# Mutating a minibinder against an IrrE-like domain

The target, an IrrE N-terminal-like domain-containing protein from Bacillales: MLMRMEKLMLAYPELIYIEDPNMPKMLGGYIEGRVITLNKNKSLYEKYSILAEEIGHHETSYGDILDTSNMRDWKVELVARRWSYKKLVSFDDLIYCYKHHLTTIEDTCTFLEIPPDILKTSLDYYLSHYGLYIDYKGYKIMFDPLNIERIY

The starting binder, 88 residues long: GFILIVEPGDIKIIAEVEGDLLKLKIEYKGKVVMLRTYDANYFGIKYHARDIISFLRKAKKEGKLKNFEEAKQKVWNMVDKLFEKILN

This is the structural model for those sequences.
């Protein structure tokens, strides 16, 4: 059974993945060209969320992030992070959790293989972007607090 | 403001925190070869660090830097100090 991190790496075979044990503890990772470097000392769930963010940079911008020294650095980062939230916390996965009674934050995070702070941040993004709820595949998904109801 | 300097060989890397800004200057043999400005926050430090590592990797490829891994570790130590100053 592949972890979600491994499945994500397999979806991007054009990228090179390195773990560095000597990075500053506060630095999670970065992308340089086609090489993603992850902080080896982060937990597996943390590394998965960092990987999704770096792949978000690959997906949402040119590989030349050096131009981010301009006044738009925060916008480039926001776009990449928003991409990662949708990848890490999909509506299909949220519905799966509801249907299988994975209703605590802990159970949800274990299924998604992410830290709780990433789940919270992703839901805050959905709240900001979509408002209080959406209708999706016959379910009402509410973002604050997280709740799913079947629409009959 | 708050200034940190790392000097791997003939390369001098100067980081300065001034208000909301993190400023990067890189010199090679006394000549300025890079100037950049970042937000003084987590992402600014991240991009600052990436840009320095990219510069050092290129410098090694061009024969301007003898020991990339030693230089990278010095940069990581500087970046730790920047995180402490800006975020702690």
């Amino acid at each position: 059974m592949l972890m979600r991190m491994e499945k994500l790496m397999l979806a991007y075979p054009e990228l090179i993945y390195i773990e560095d044990p000597n990075m500053p503890k506060m630095l999670g990772g970065y992308i340089e060209g086609r090489v993603i470097t992850l902080n080896k000392n982060k937990s597996l769930y943390e590394k998965y969320s960092i990987l999704a963010e770096e792949i978000g940079h690959h997906e949402t911008s040119y590989g030349d992030i050096l131009d981010t020294s301009n006044m738009r650095d925060w916008k480039v980062e926001l776009v990449a992070r928003r991409w990662s939230y949708k990848k890490l916390v999909s509506f299909d996965d949220l519905i799966y959790c509801y249907k299988h009674h994975l209703t605590t934050i802990e159970d949800t995070c274990t299924f998604l293989e992410i830290p709780p702070d990433i789940l919270k941040t992703s839901l805050d993004y959905y709240l900001s972007h979509y408002g209080l709820y959406i209708d999706y595949k016959g379910y009402k998904i509410m973002f604050d607090p997280l709740n799913i109801e079947r629409i009959y | 403001g708050f200034i940190l300097i790392v000097e791997p060989g003939d390369i001098k890397i100067i980081a300065e925190v001034e208000g909301d800004l993190l400023k990067l200057k890189i010199e090679y043999k006394g000549k300025v070869v890079m100037l950049r400005t970042y937000d003084a926050n987590y992402f600014g430090i991240k991009y600052h660090a990436r840009d320095i590592i990219s510069f050092l990797r290129k410098a090694k490829k061009e024969g301007k830097l003898k020991n990339f891994e030693e230089a990278k570790q010095k940069v990581w130590n500087m970046v730790d100090k920047l995180f402490e100053k800006i975020l702690n």

The site on the target includes Asp20, a loop from Asn22 to Gly28, a strand bearing Tyr30 and Glu32, and a region rich in acids: Glu53, Glu54, Asp73 and Glu77, with Arg72 nearby. Every structure and effect here is computed, and none is measured. Each trial mutates the binder and is compared with the working design, the best so far.

## 1. What do Tyr47Asn and Arg50Asn do?

These first-helix mutations are predicted to be deleterious. Tyr47 lies against target His57 and Asp73 and hydrogen-bonds to Glu77, whereas asparagine reaches only Asp73. Asn50 trades packing on target Tyr30 for a hydrogen bond to Ile31's backbone. The shorter side chains may cover too little surface.

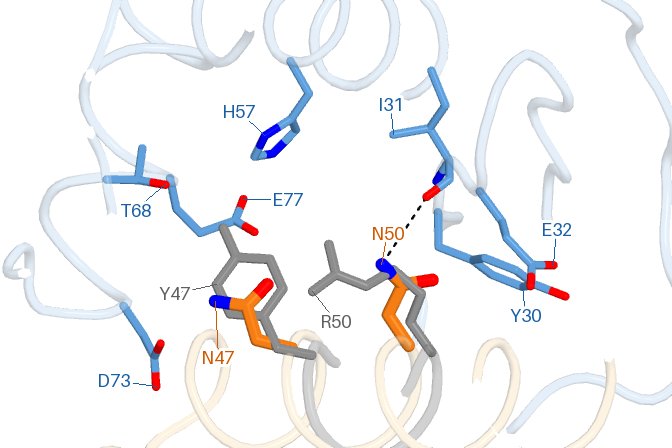
Tyr47Asn and Arg50Asn near target Tyr30, Ile31, His57, Asp73 and Glu77, with old side chains gray, new ones orange and target residues blue. The close-ups each come from a single predicted structure, whose polar contacts are dashed; a bond that most other predictions lack is treated as absent in the text.

## 2. How do Arg36Leu, Lys46Arg and Trp76Tyr fare?

Predicted binding is weaker. On the fourth strand, Leu36 gives up a hydrogen bond to target Leu66's backbone. Arg46, in the first helix, keeps the salt bridges to target Glu53 and Glu54 but leaves Tyr30. In the second helix, Tyr76 loses tryptophan's contact with target Leu27. Any of these could contribute.

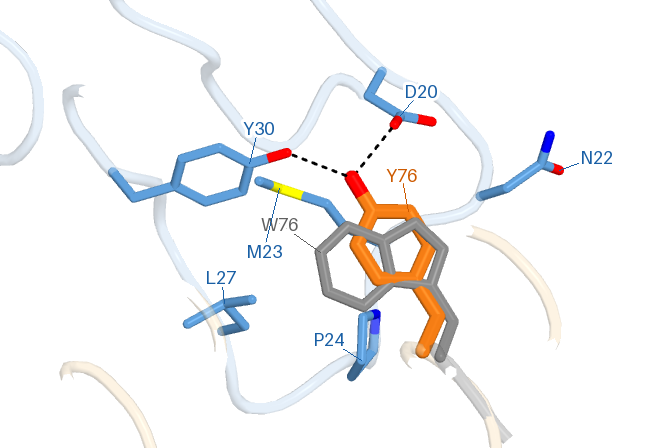
Trp76Tyr beside target Asp20, Pro24, Leu27 and Tyr30.

## 3. What follows from Phe43Asp and Asp80Glu?

The pair is predicted to be neutral and is not kept. In the first helix, Asp43 replaces a ring resting on target Glu77 and Arg81, pairing with the arginine but approaching the like-charged glutamate. In the second, Glu80 adds a hydrogen bond to target Lys25's backbone. Gains and costs may cancel.

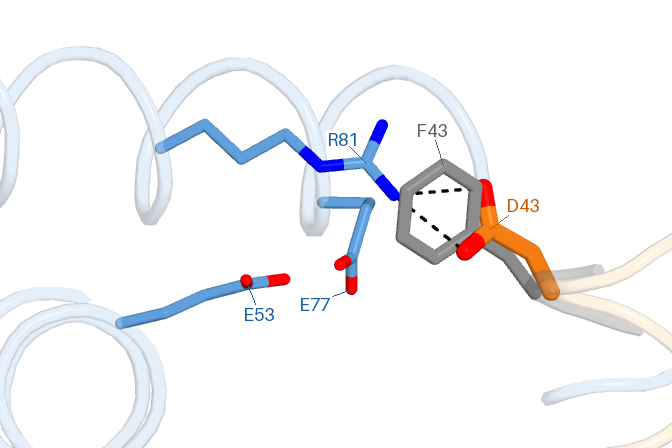
Phe43Asp with target Glu77 and Arg81.

## 4. What about Tyr47Arg and Leu87Phe?

This variant scores above the starting binder and becomes the working design. Arg47 gives up tyrosine's contacts with target His57 and Glu77, but forms a salt bridge with Asp73 and a hydrogen bond to Met71's backbone. In the second helix, Phe87 settles against target Met26, which leucine only grazed. Binder Asp39 also pairs with target Arg72. Both charge matching and hydrophobic coverage plausibly help.

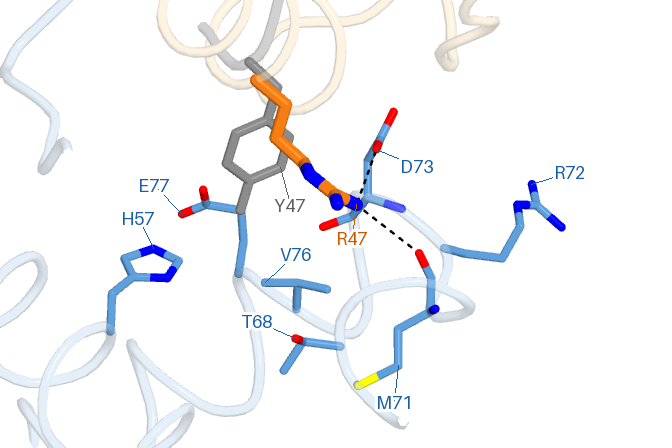
Tyr47Arg among target His57, Met71, Asp73 and Glu77.

## 5. How do Tyr38Arg, Asp39Ser and Phe83Glu compare?

They score below the working design. On the fourth strand, Arg38 gains a salt bridge to target Asp73, but Ser39 loses the one to Arg72. In the second helix, Phe83 covers target Pro24, Met26 and Leu27, while glutamate retains only Met26. A charge probably suits this hydrophobic loop poorly.

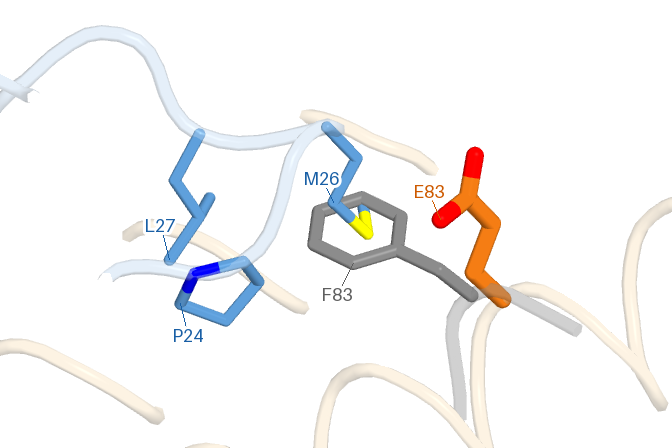
Phe83Glu beside target Pro24, Met26 and Leu27.

## 6. What comes of Arg50Glu, Ile53Thr and Trp76Tyr?

The combination is predicted to be damaging. Glu50 hydrogen-bonds to target Ile31's backbone but brings negative charge near target Glu54. Thr53, also in the first helix, keeps contact with target Tyr30 and adds Glu32. Tyr76 again misses target Leu27, so repulsion and reduced packing are both candidate causes.

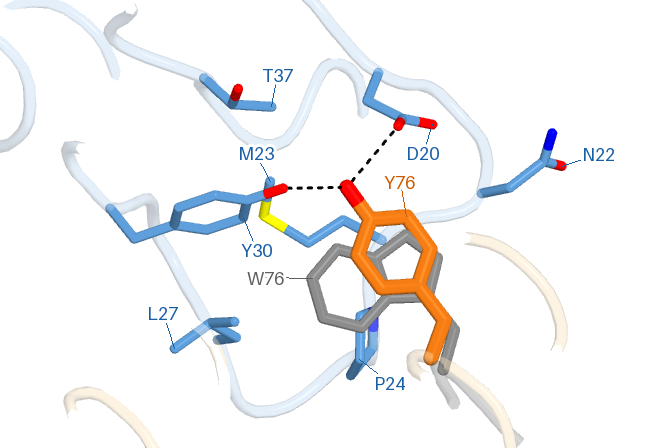
Trp76Tyr with target Asp20, Pro24, Leu27 and Tyr30.

## 7. What happens with Phe43Arg and Gln73Glu?

The variant is predicted to bind more weakly. Arg43 pairs with target Glu77 but abandons Trp74 and Arg81, and binder Asp39 loses its bonds to target Arg72 and Asp73. The binder's second-helix position 73 hardly meets the target in either form. The new salt bridge may not repay the disruption nearby.

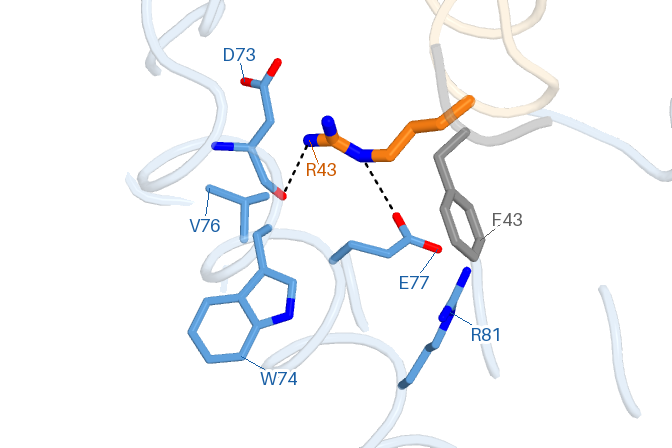
Phe43Arg near target Asp73, Trp74, Glu77 and Arg81.

## 8. How do Asp39Trp and Val79Met perform?

Together they are predicted to be deleterious. Trp39 rests on target Met71, giving up the Arg72 salt bridge and the backbone hydrogen bond to Asp73. Met79, in the second helix, touches target Pro24 as valine does. The lost polar contacts seem the likelier cause.

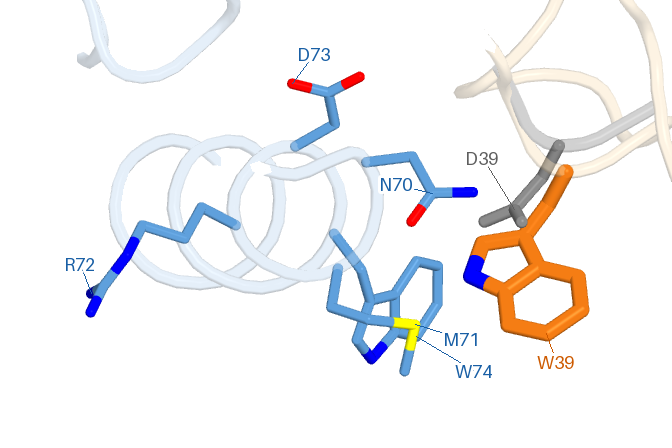
Asp39Trp beside target Met71, Arg72 and Asp73.

## 9. What is the effect of Tyr42Lys and Lys46His?

Predicted binding is far weaker, and no reliable bound arrangement emerges. In the working design's first helix, Tyr42 hydrogen-bonds to target Gly28's backbone, and Lys46 pairs with target Glu53, Glu54 and Glu77. Histidine, shorter and mostly uncharged, would be a poor stand-in among these acids, though its contacts cannot be read.

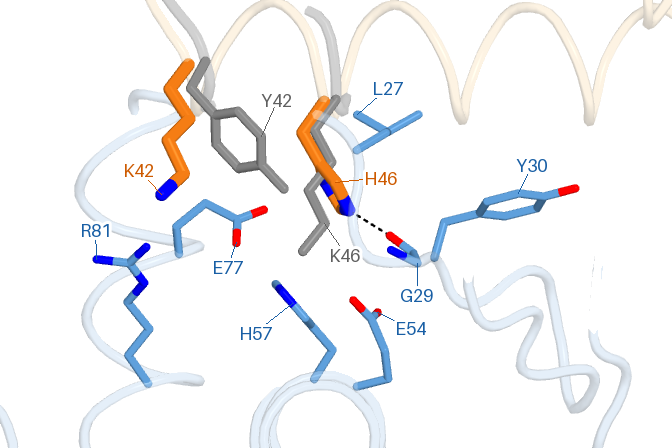
Lys46His and Tyr42Lys with target Leu27, Tyr30, Glu54 and Glu77.

## 10. Where do Lys46Arg, Ser54Thr and Phe83Tyr lead?

This variant scores far below the working design. The original residues meet the target's glutamate cluster, Glu32 and hydrophobic loop, respectively. Each replacement is conservative but bulkier, so crowding is conceivable. With the binder's placement uncertain, however, contacts cannot explain the result.

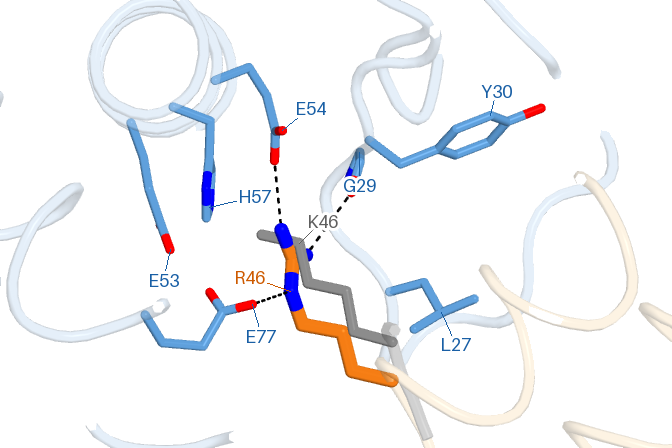
Lys46Arg near target Tyr30, Glu53, Glu54 and Glu77.

## 11. How do Asp39Ala and Tyr42Lys fare?

They are predicted to be severely damaging. Ala39 keeps the backbone hydrogen bond to target Asp73 but cannot pair with Arg72. Lys42 loses the bond to target Gly28 and finds no lasting partner. Both trials containing Tyr42Lys fall steeply, suggesting that the tyrosine matters, though neither isolates it.

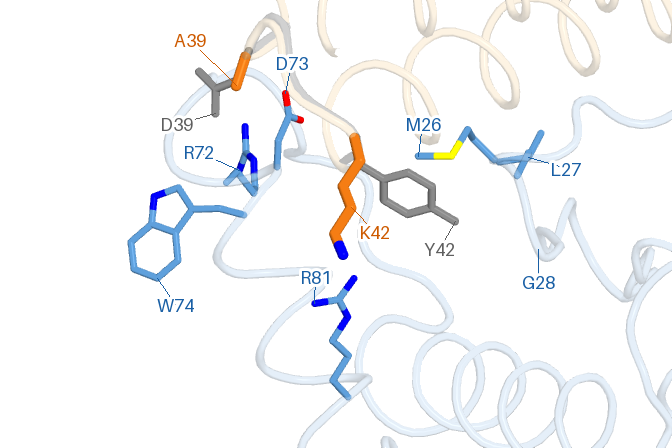
Asp39Ala and Tyr42Lys with target Gly28, Arg72 and Asp73.

## 12. What do Tyr38Lys and Ser54Asn bring?

The prediction is weaker binding. Lys38 adds a salt bridge to target Asp73, while first-helix Asn54 touches target Glu32 as serine does. Meanwhile, binder Asp39 and Arg47 lose their hydrogen bonds to target Asp73 and Met71, respectively. A cation at 38 may disturb this network.

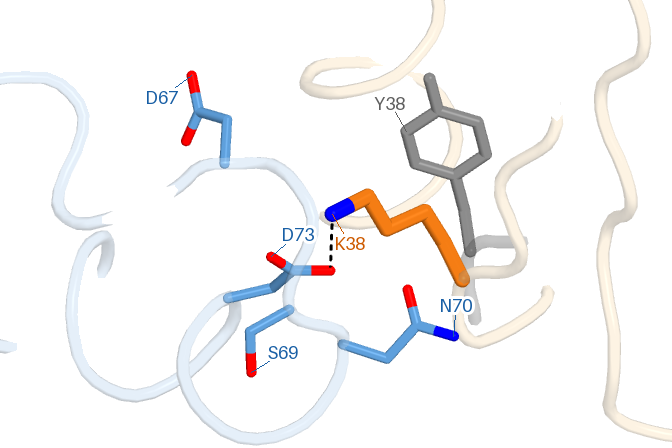
Tyr38Lys beside target Asn70 and Asp73.

## 13. What results from Phe43Val and Lys46Glu?

The design is predicted to bind much more weakly. Val43 retains only target Glu77 among phenylalanine's partners. Glu46 turns the salt bridges with target Glu53, Glu54 and Glu77 into close encounters between like charges. Since aspartate at 43 was tolerated in trial 3, the charge reversal is the stronger suspect.

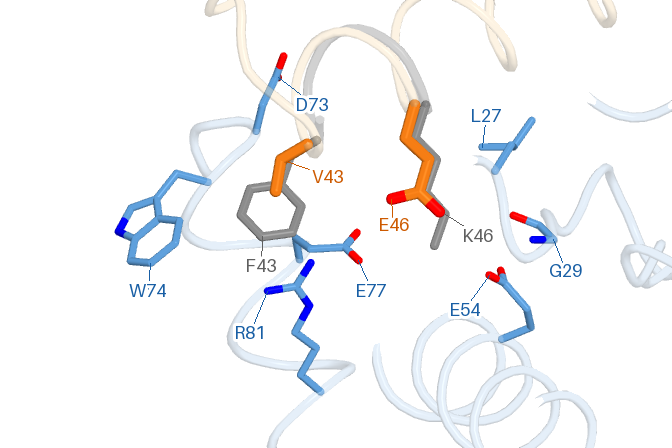
Lys46Glu and Phe43Val with target Leu27, Glu54, Trp74 and Glu77.

## 14. What about Asp39Glu and Phe83Arg?

The pair scores below the working design. Glu39 preserves aspartate's bonds to target Arg72 and Asp73. Arg83, however, leaves target Pro24 and Leu27, and binder Phe87 comes off Met26. This echoes Phe83Glu and suggests that neither charge replaces the ring well.

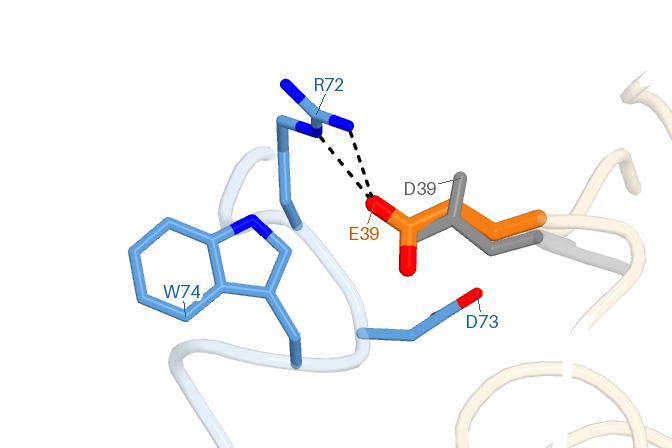
Asp39Glu near target Arg72, Asp73 and Trp74.

## 15. How do Asn41Ser and Phe43Gly compare?

They are predicted to be beneficial and enter the working design. Ser41, in a loop, brushes target Asp73 and Trp74, where asparagine made no lasting contact. Gly43 surrenders nearly all the ring's packing, yet binder Asp39 now nestles against target Arg72 and Asp73 and gains a hydrogen bond to Asp73's backbone. Removing bulk may allow a closer approach.

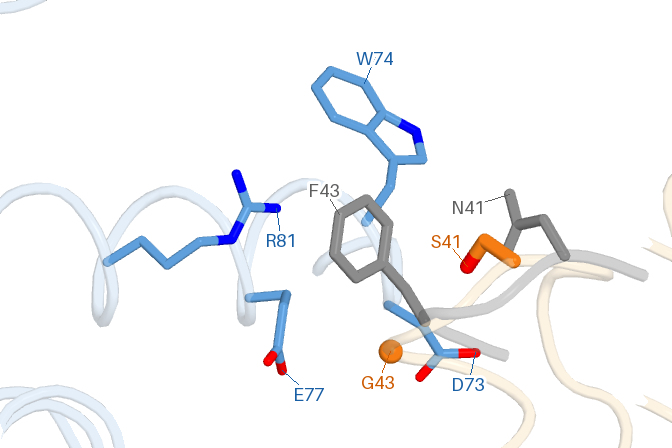
Phe43Gly and Asn41Ser beside target Asp73, Trp74, Glu77 and Arg81.

## 16. What do Pro8Ala, Lys25Arg and Leu35Glu do?

The set is predicted to be advantageous and is kept. These positions lie on the binder's first, third and fourth strands, and none steadily touches the target before or after. Contacts do not explain the gain, which might arise within the binder's own fold.

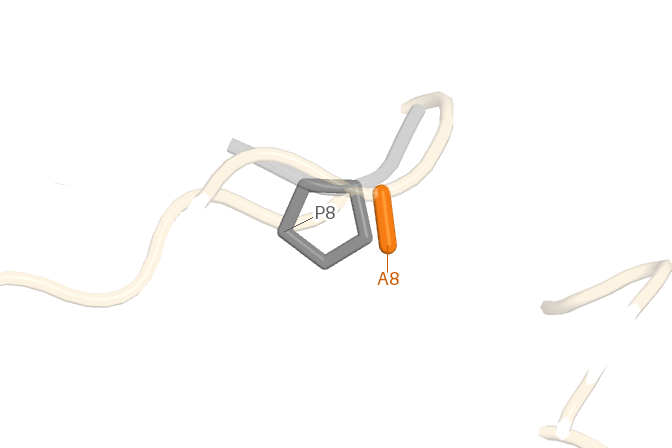
Pro8Ala, with no target residue close enough to draw.

## What does this target want from a binder?

The best design carries the mutations of trials 4, 15 and 16. It scores far above the start, with a confidently predicted interface.

Its sequence: GFILIVEAGDIKIIAEVEGDLLKLRIEYKGKVVMERTYDASYGGIKRHARDIISFLRKAKKEGKLKNFEEAKQKVWNMVDKLFEKIFN

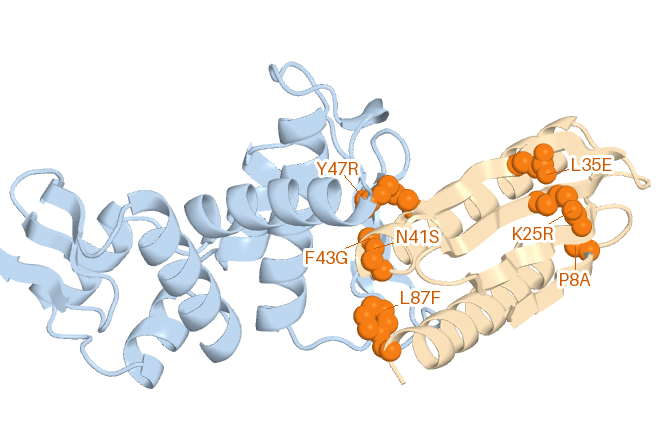
The final complex, with the target pale blue, the binder pale orange and side chains that differ from the start as orange spheres.

The predictions favor positive charge facing the target's acids: binder Lys46 at Glu53, Glu54 and Glu77, and Arg47 at Asp73 and Glu77. Binder Arg57 and Lys72, never varied, pair with target Glu32 and Asp20. An acid at binder position 39 complements target Arg72, and small residues at 41 and 43 appear to give it room.

Along the target's loop, the predictions favor aromatic side chains: binder Tyr42 at Leu27 and Gly28, Trp76 reaching from Asp20 to Tyr30, Phe83 over Pro24, Met26 and Leu27, and Phe87 on Met26. Binder Arg50 adds packing against target Tyr30.

They disfavor acids at binder positions 46 and 50, charges at 83, cations at 38 and 42, and tyrosine at 76; even arginine at 46 appears only in lower-scoring designs. Because mutations always came in groups, each single-position preference remains an inference.